# Antibody Fv design against a Prevotellaceae winged helix-turn-helix protein

The target was a winged helix-turn-helix domain-containing protein from Prevotellaceae, possibly represented by a single domain. The site covered its N-terminus, the helix that follows and part of a second helix.

Target sequence: MKEERITQKIVVLQHLKRFGSIEPLTALREYGIYRLGARIADLRSEGYHIITETKASVSRITGRSVHFANYKLVGNGSV

Starting Fv: VH: QVQLVQSGAEVKKPGASVKVSCKASGYTFEKYFIHWVRQAPGQGLEWMGYILPRLLFTKYNEKFRGKATMTSDTSASTAYMELSSLRSDDTAVYYCARSSITNLRPPYWGQGTTVTVSS VL: DIVMTQSPSTLSASVGDRVTITCKASQDISDYLAWYQQKPGKAPKLLISDASTLASGVPSRFSGSGSGTEFTLTISSLQPDDFATYFCQQLQSSPLTFGQGTKLEIK

Computed backbone of the complex, before any changes:
């Protein structure tokens, strides 16, 4: 397995543990992680409980709603 | 432009410790790995580990676990490596180097810090 | 740990020569290999990433090839500035090990 992919997965996990959530723009801007959804899938397959929230923002170019994922780590025992 | 400037040469006795610094400039310090690499006199390069300052995430070559401690201070844009319980075979040049998270081979290197351990 | 073995350990050559340095991995590392040049008293300089991609500012006389377990660095026509020690590094898995180095000396 490529060490760079393992490292990206671990960085996403550490960000989630420290800050609670992560969006694709944050992953790209802060870590250069291009495929956040794939790293989230990797973490889910390892048993981490990560939920997807859909967030909306207004495009400055079109004035229309744009939608993006926000991934949140949920601890064991959460209700 | 990216620069890494390391602290000056150190001479230590066996049993002491040393803390080498690596001051970064020209980029957003916390977003990139700082690797530590050593080179004993006349020898090759050994990868010691890396730190991601934004998360204080570290990964060590197991050979150096317990010997080396990597830390950082984002407010000073400085990474540190402390070597404990120094022995004569810890004598080496210690380099810091910067890589991205997605490309782990570092294009930017510090000038090196010579640590000499002698009785 | 993945062991990287370079050959030869020392190579003597003249300006204008074509030289080839080999790096062998103890297991498959795909193309996750970098090459570095180091001159005495200086930090290593990245030459090649991903086995064959030339780093910015590196002269085109340098080239890399290989995948899996065997890799080569080739200098097509040696210049005086090329006499140095060369290292490969695998990036497939931690620890990110280097080869032992190849010293390229003037004949």
């Amino acid at each position: 397995m490529k060490e760079e992919r393992i490292t990206q997965k671990i960085v996403v996990l550490q960000h989630l543990k420290r800050f609670g959530s992560i969006e694709p723009l944050t992953a790209l801007r802060e870590y250069g992680i291009y495929r956040l959804g794939a790293r989230i899938a990797d973490l889910r397959s390892e048993g981490y409980h990560i939920i997807t929230e859909t967030k909306a923002s207004v495009s400055r170019i079109t004035g229309r709603s744009v939608h993006f994922a926000n991934y949140k780590l949920v601890g064991n025992g959460s209700v | 432009q990216v620069q890494l400037v390391q602290s000056g040469a150190e001479v230590k006795k066996p049993g002491a410790s040393v803390k080498v610094s690596c001051k970064a400039s020209g980029y957003t310090f916390e977003k990139y790995f700082i690797h530590w690499v050593r080179q004993a006199p006349g020898q090759g390069l050994e990868w010691m580990g890396y730190i991601l300052p934004r998360l204080l995430f570290t990964k060590y070559n197991e050979k150096f676990r317990g010997k080396a401690t990597m830390t950082s201070d984002t407010s000073a844009s400085t990474a540190y490596m402390e070597l404990s319980s120094l022995r004569s075979d810890d004598t080496a040049v210690y380099y810091c180097a910067r890589s991205s998270i997605t490309n782990l081979r570092p294009p930017y290197w510090g000038q090196g810090t010579t640590v000499t351990v002698s009785s | 740990d993945i062991v990287m073995t370079q050959s030869p350990s020392t190579l003597s050559a003249s300006v204008g020569d074509r030289v080839t340095i080999t790096c062998k991995a103890s297991q498959d590392i795909s193309d996750y290999l970098a090459w570095y040049q180091q001159k005495p008293g200086k930090a290593p300089k990245l030459l090649i990433s991903d086995a064959s991609t030339l780093a910015s500012g590196v002269p085109s006389r340098f080239s890399g090839s290989g995948s899996g377990t065997e890799f080569t660095l080739t200098i097509s026509s040696l210049q005086p500035d090329d006499f140095a020690t060369y290292f490969c590094q695998q990036l497939q898995s931690s620890p990110l090990t280097f080869g032992q180095g190849t010293k390229l000396e003037i004949k």

All structures and outcomes here were computed, not measured, and come from evaluating the interfaces of predicted complexes. HC and LC mark the antibody's heavy and light chains, each numbered sequentially. Every mutant was built on the current lead and compared with it.

## HC CDR2 and the CDR3 loops

HC L52G/L55Q/L56Q replaced three leucines. HC Leu52 had rested against target Val11 and Tyr31, HC Leu55 against those two plus Gln14 and His15, and HC Leu56 had grazed target Arg18. The calculation strongly disfavored the mutant. No reliable pose emerged, but stripping nonpolar side chains from a largely hydrophobic patch was a likely cause.

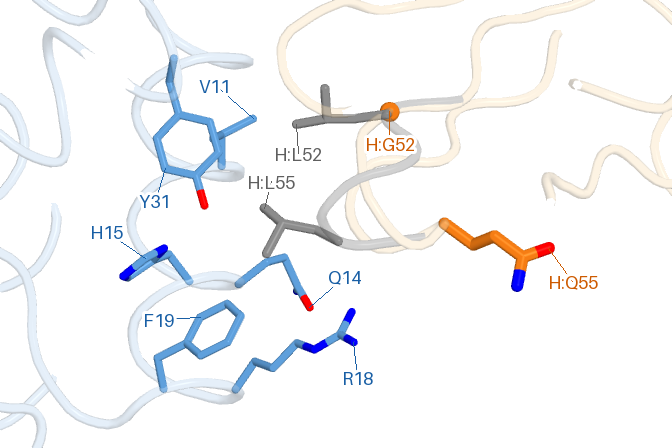
HC L55Q and L52G overlaid on the lead's pose near target Val11, His15 and Tyr31, with old side chains gray, new ones orange and target residues blue. The close-ups each come from a single predicted structure, whose polar contacts are dashed; the text counts only contacts that most of the models share.

HC L104Y altered a leucine that lay against target Glu3 and Glu4, its backbone hydrogen-bonded to the latter. Predicted affinity decreased sharply. The complex could not be modelled with confidence, perhaps because the ring was too bulky for this spot.

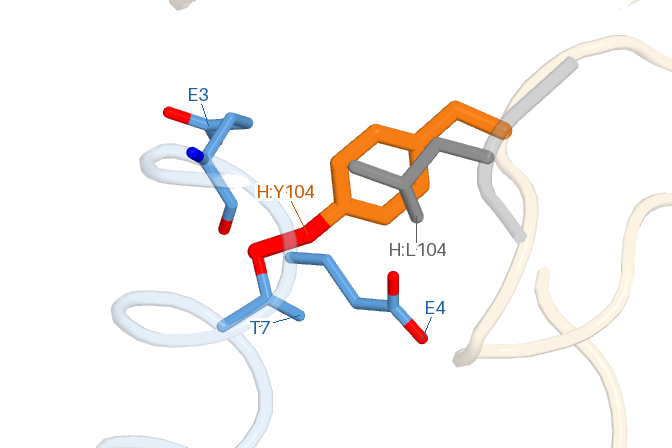
HC L104Y with target Glu3, Glu4 and Thr7.

LC S93R/S94T changed two serines beside target Glu3: the first brushed it, and the second bonded to it through the backbone. The mutant was predicted to bind more weakly. Its placement was uncertain, leaving unexplained why an arginine near a glutamate brought no net benefit.

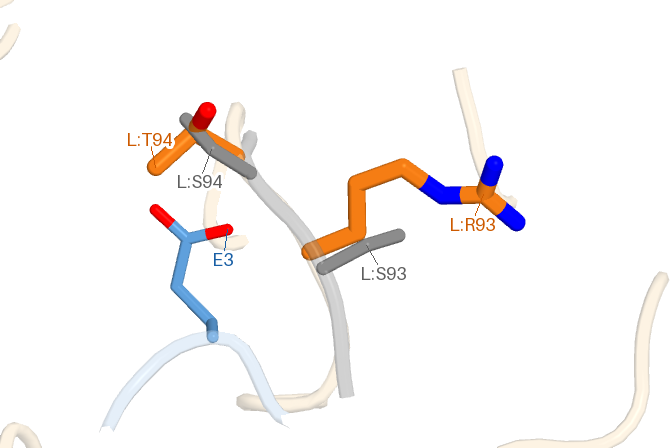
LC S93R/S94T with target Glu3.

HC L104Y was then paired with LC S94R, at two positions that contacted target Glu3. This combination was strongly disfavored by the calculation and gave no dependable pose. The tyrosine had been very costly alone and could account for the result.

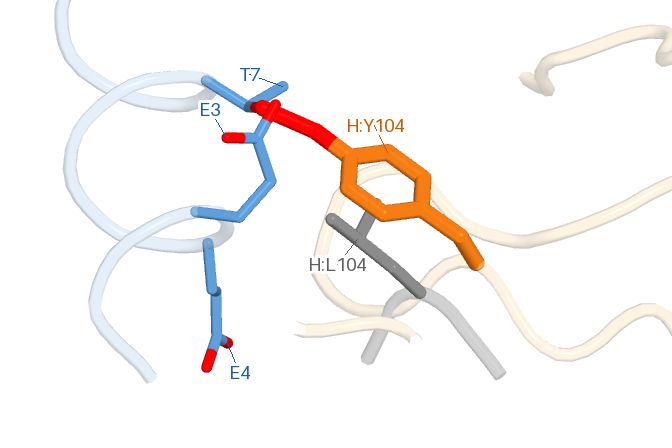
HC L104Y in the paired mutant, near target Glu3, Glu4 and Thr7.

## LC CDR1 and target Lys2

LC Y32E/S93K replaced a tyrosine that leaned on target Lys2 and the serine at the edge of target Glu3. Predicted affinity was essentially unchanged, and the lead was kept. LC Glu32 formed a salt bridge with target Lys2 but sat near the like charge of Glu4, while LC Lys93 stayed peripheral. HC Leu104 lost its hold on target Glu4, and HC Lys31 its hydrogen bond to target Arg29, so gains and losses may have cancelled.

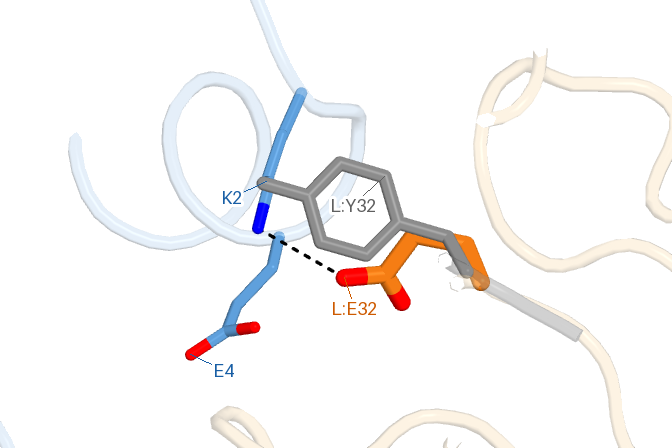
LC Y32E with target Lys2 and Glu4.

## HC CDR2 along the target helices

HC R54Q/F57R was combined with LC L91I. HC Arg54 had made a salt bridge with target Glu30, hydrogen bonds to Tyr31 and Arg18, and contact with Phe19. HC Phe57 had covered target Ile10, and LC Leu91 had skimmed target Glu3. The mutant was predicted to bind far more weakly. Its pose was unresolved, though losing a charge pair and placing a charge against isoleucine could both have hurt.

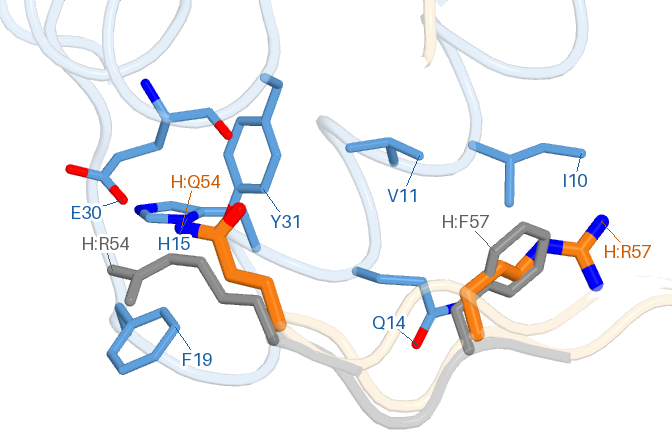
HC R54Q/F57R overlaid on the lead's pose near target Ile10, Phe19, Glu30 and Tyr31.

HC R54Q with LC S93H again replaced the partner of target Glu30, along with the serine bordering target Glu3. Predicted affinity decreased. There was no trustworthy structure, but glutamine's inability to form the salt bridge offered a plausible reason.

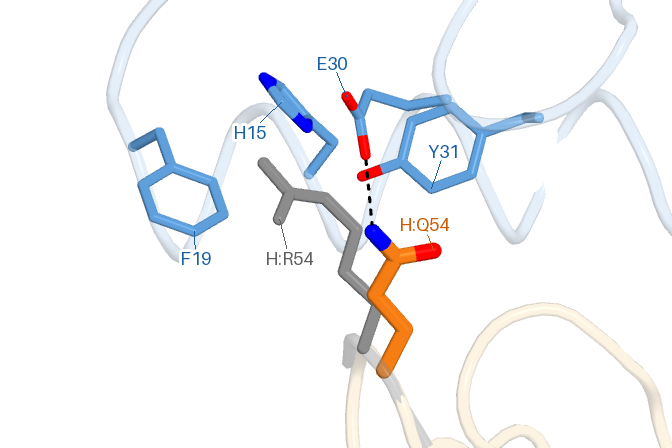
HC R54Q with target His15, Phe19, Glu30 and Tyr31.

HC F57L exchanged the ring over target Ile10 for a smaller, branched side chain. The calculation favored it, and it became the current lead. HC Leu57 reached both Ile10 and Val11 of the target, suggesting a closer fit to the helix. LC Tyr32 also gained a hydrogen bond to target Lys2, although HC Lys31, Leu52 and Ile101 lost contacts with target Arg29, Tyr31 and Gln8, respectively.

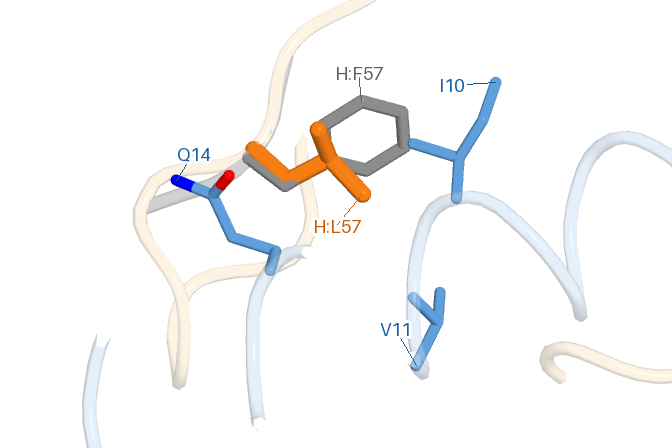
HC F57L with target Ile10, Val11 and Gln14.

## Around target Glu3

HC K59N removed a lysine that formed a salt bridge with target Glu3. The mutant was predicted to bind more weakly. The short, neutral asparagine scarcely reached the glutamate, which probably explained the decline, and the hydrogen bond from LC Tyr32 to target Lys2 also disappeared.

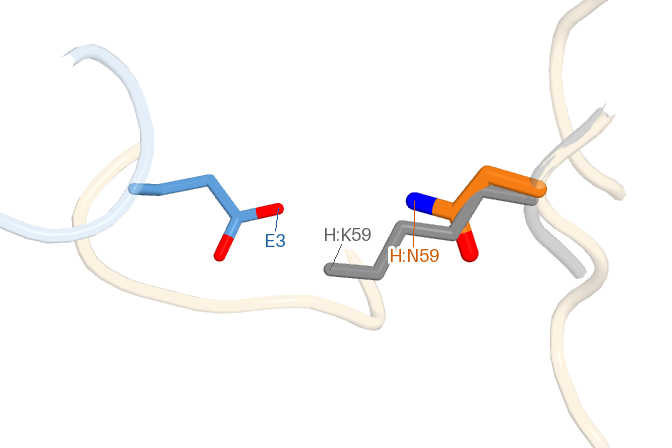
HC K59N with target Glu3.

HC R105S changed a CDR3 arginine that had no persistent contact with the target. Predicted affinity decreased greatly, and no reliable pose was found. The contacts did not explain this; the arginine may have supported the loop's shape or complemented the target's acidic residues at a distance.

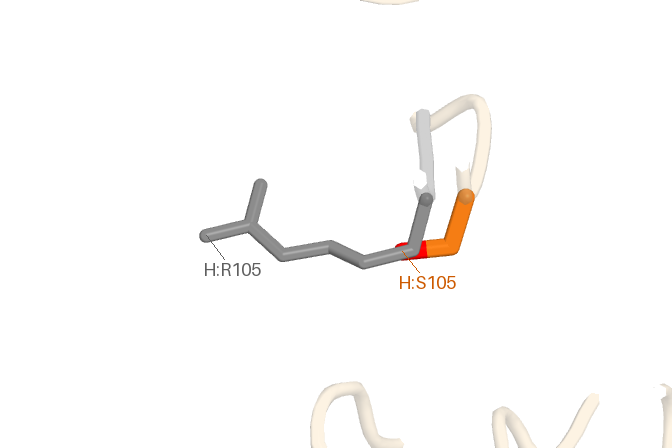
HC R105S, with no target residue close enough to be drawn.

LC S93D introduced an acid where serine had lightly touched target Glu3. The calculation was indifferent, so the substitution was not carried forward. The aspartate sat near the like charge of target Glu3, and LC Tyr32 and Gln92 lost interactions with target Lys2. This peripheral position seemed able to absorb the repulsion.

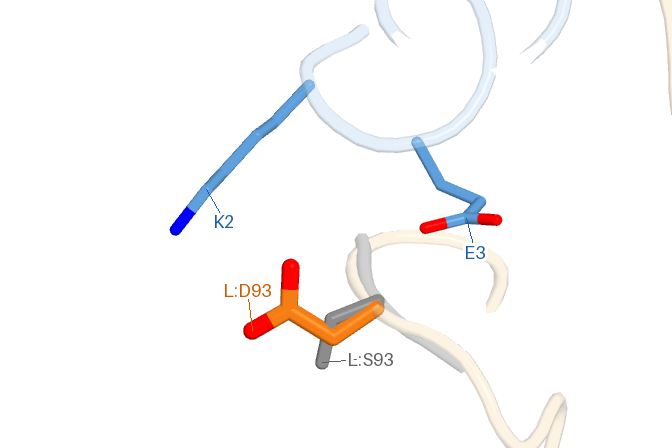
LC S93D with target Lys2 and Glu3.

HC R105S was next joined by LC D31S, at another position lacking a stable target contact. The mutant was predicted to bind much more weakly and could not be placed confidently. Loss of the arginine was probably enough, given its effect alone.

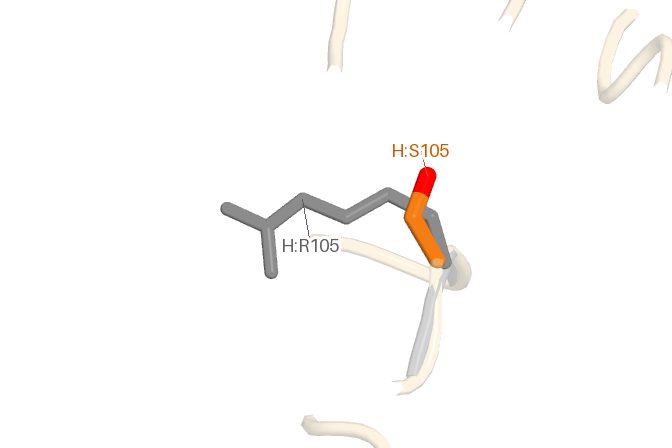
HC R105S in the paired mutant, with no target residue in drawing range.

## The HC loops around target Val11 and Tyr31

HC F33W/L52F/L55K enlarged the residues touching target Thr7 and Val11 and replaced the leucine nestled among target Val11, Gln14, His15 and Tyr31. The calculation heavily disfavored it. Without a credible pose, crowding and burial of the lysine's charge both remained possible causes.

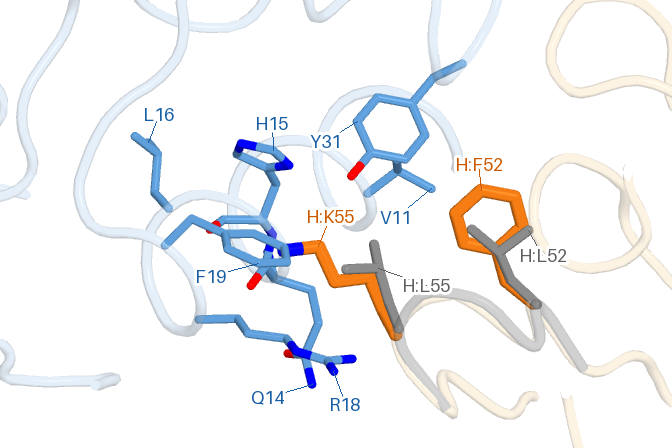
HC L55K and L52F overlaid on the lead's pose near target Val11, Gln14, His15 and Tyr31.

HC R54V/T102S replaced the arginine lying against target Glu30 and Tyr31 and a threonine touching target Gln8. Predicted affinity decreased. HC Val54 kept only the backbone hydrogen bond to target Arg18, while HC Ser102 bonded to target Gln8 and contacts around the target's N-terminus were reshuffled. Losing the arginine's salt bridge and packing likely outweighed the gains, consistent with both HC R54Q mutants.

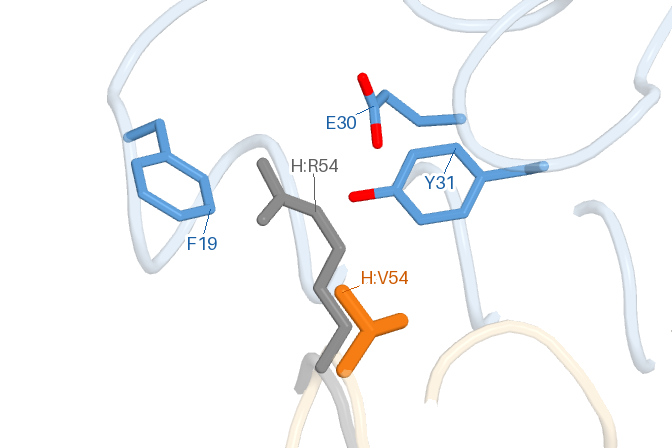
HC R54V with target Phe19, Glu30 and Tyr31.

HC I101T/T102N changed an isoleucine that contacted target Val11 and Tyr31, plus the threonine beside target Gln8. The mutant was predicted to bind more tightly and became the current lead. In a shifted pose, HC Thr101 preserved that packing and hydrogen-bonded to the backbone of target Tyr31. HC Asn102 bonded to target Gln8 and to the backbones of Glu4 and Tyr31. This polar network probably outweighed lost packing, such as HC Leu52 against target Val11, though neither substitution was tested alone.

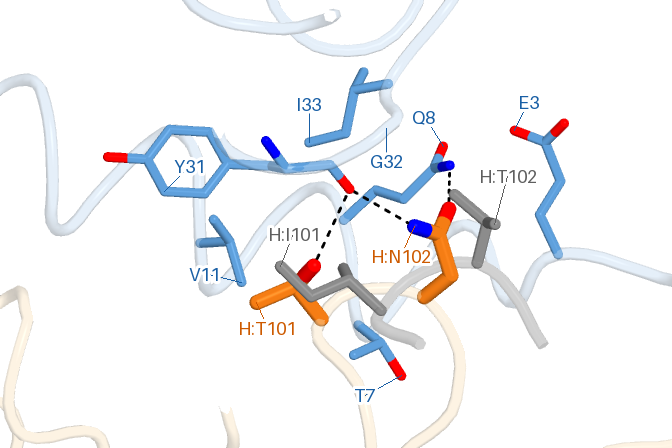
HC I101T/T102N with target Gln8, Val11, Tyr31 and Gly32.

## The LC loops and the target N-terminus

LC Y32D/A51D/S94Y replaced a tyrosine that by then lay against target Glu4 and Ile6, and two residues without lasting target contacts. Predicted affinity increased, making this the current lead. LC Asp32 and Asp51 both formed salt bridges with target Lys2, and the former also bonded to the backbone of target Glu3. LC Tyr94 joined HC Leu57 and Lys59 around target Ile10. Charge pairing and added packing may both have contributed.

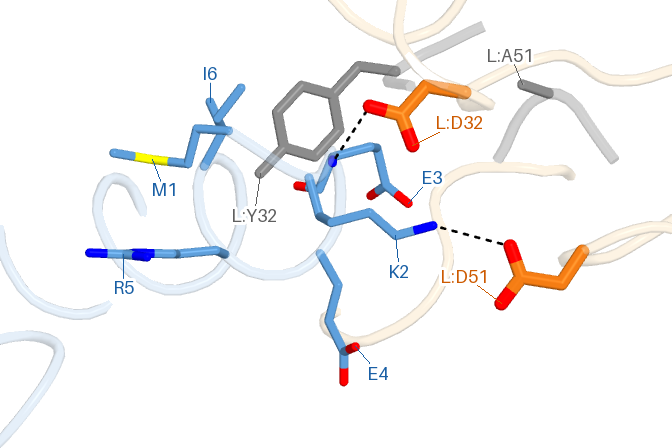
LC Y32D/A51D with target Met1 through Ile6, including Lys2.

## The interface as a whole

The best design carried HC F57L/I101T/T102N and LC Y32D/A51D/S94Y. It was predicted to bind far more tightly than the starting Fv, with a confidently modelled interface.

Final Fv: VH: QVQLVQSGAEVKKPGASVKVSCKASGYTFEKYFIHWVRQAPGQGLEWMGYILPRLLLTKYNEKFRGKATMTSDTSASTAYMELSSLRSDDTAVYYCARSSTNNLRPPYWGQGTTVTVSS VL: DIVMTQSPSTLSASVGDRVTITCKASQDISDDLAWYQQKPGKAPKLLISDDSTLASGVPSRFSGSGSGTEFTLTISSLQPDDFATYFCQQLQSYPLTFGQGTKLEIK

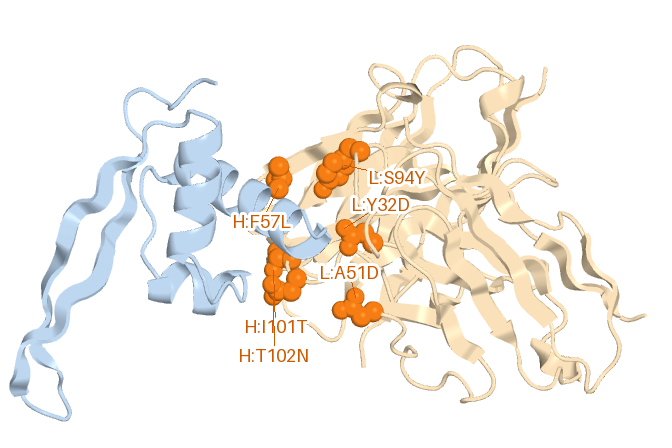
The final complex, with the target pale blue, the Fv pale orange and side chains that differ from the start as orange spheres.

The predictions favored moderately sized nonpolar residues along the target's first helix: HC Leu55 among target Val11, Gln14, His15, Phe19 and Tyr31, HC Leu57 at target Ile10, and HC Leu104 at target Glu3 and Thr7. Beside them, the small polar pair HC Thr101 and Asn102 engaged target Gln8 and the backbone of Tyr31 and Gly32.

Around this core, the predictions favored complementary charges. LC Asp31, Asp32 and Asp51 surrounded target Lys2, HC Lys31 and Arg54 paired with target Glu30, and HC Arg105 ultimately paired with target Glu3. Lysine was preferred to asparagine at HC position 59, and ended up alongside LC Tyr94 on target Ile10.

The changes to avoid, by these calculations, were removing HC Arg105, putting tyrosine at HC position 104, and combinations that replaced HC Arg54 or both HC Leu52 and Leu55. No mutant that altered LC Ser93 brought a predicted gain.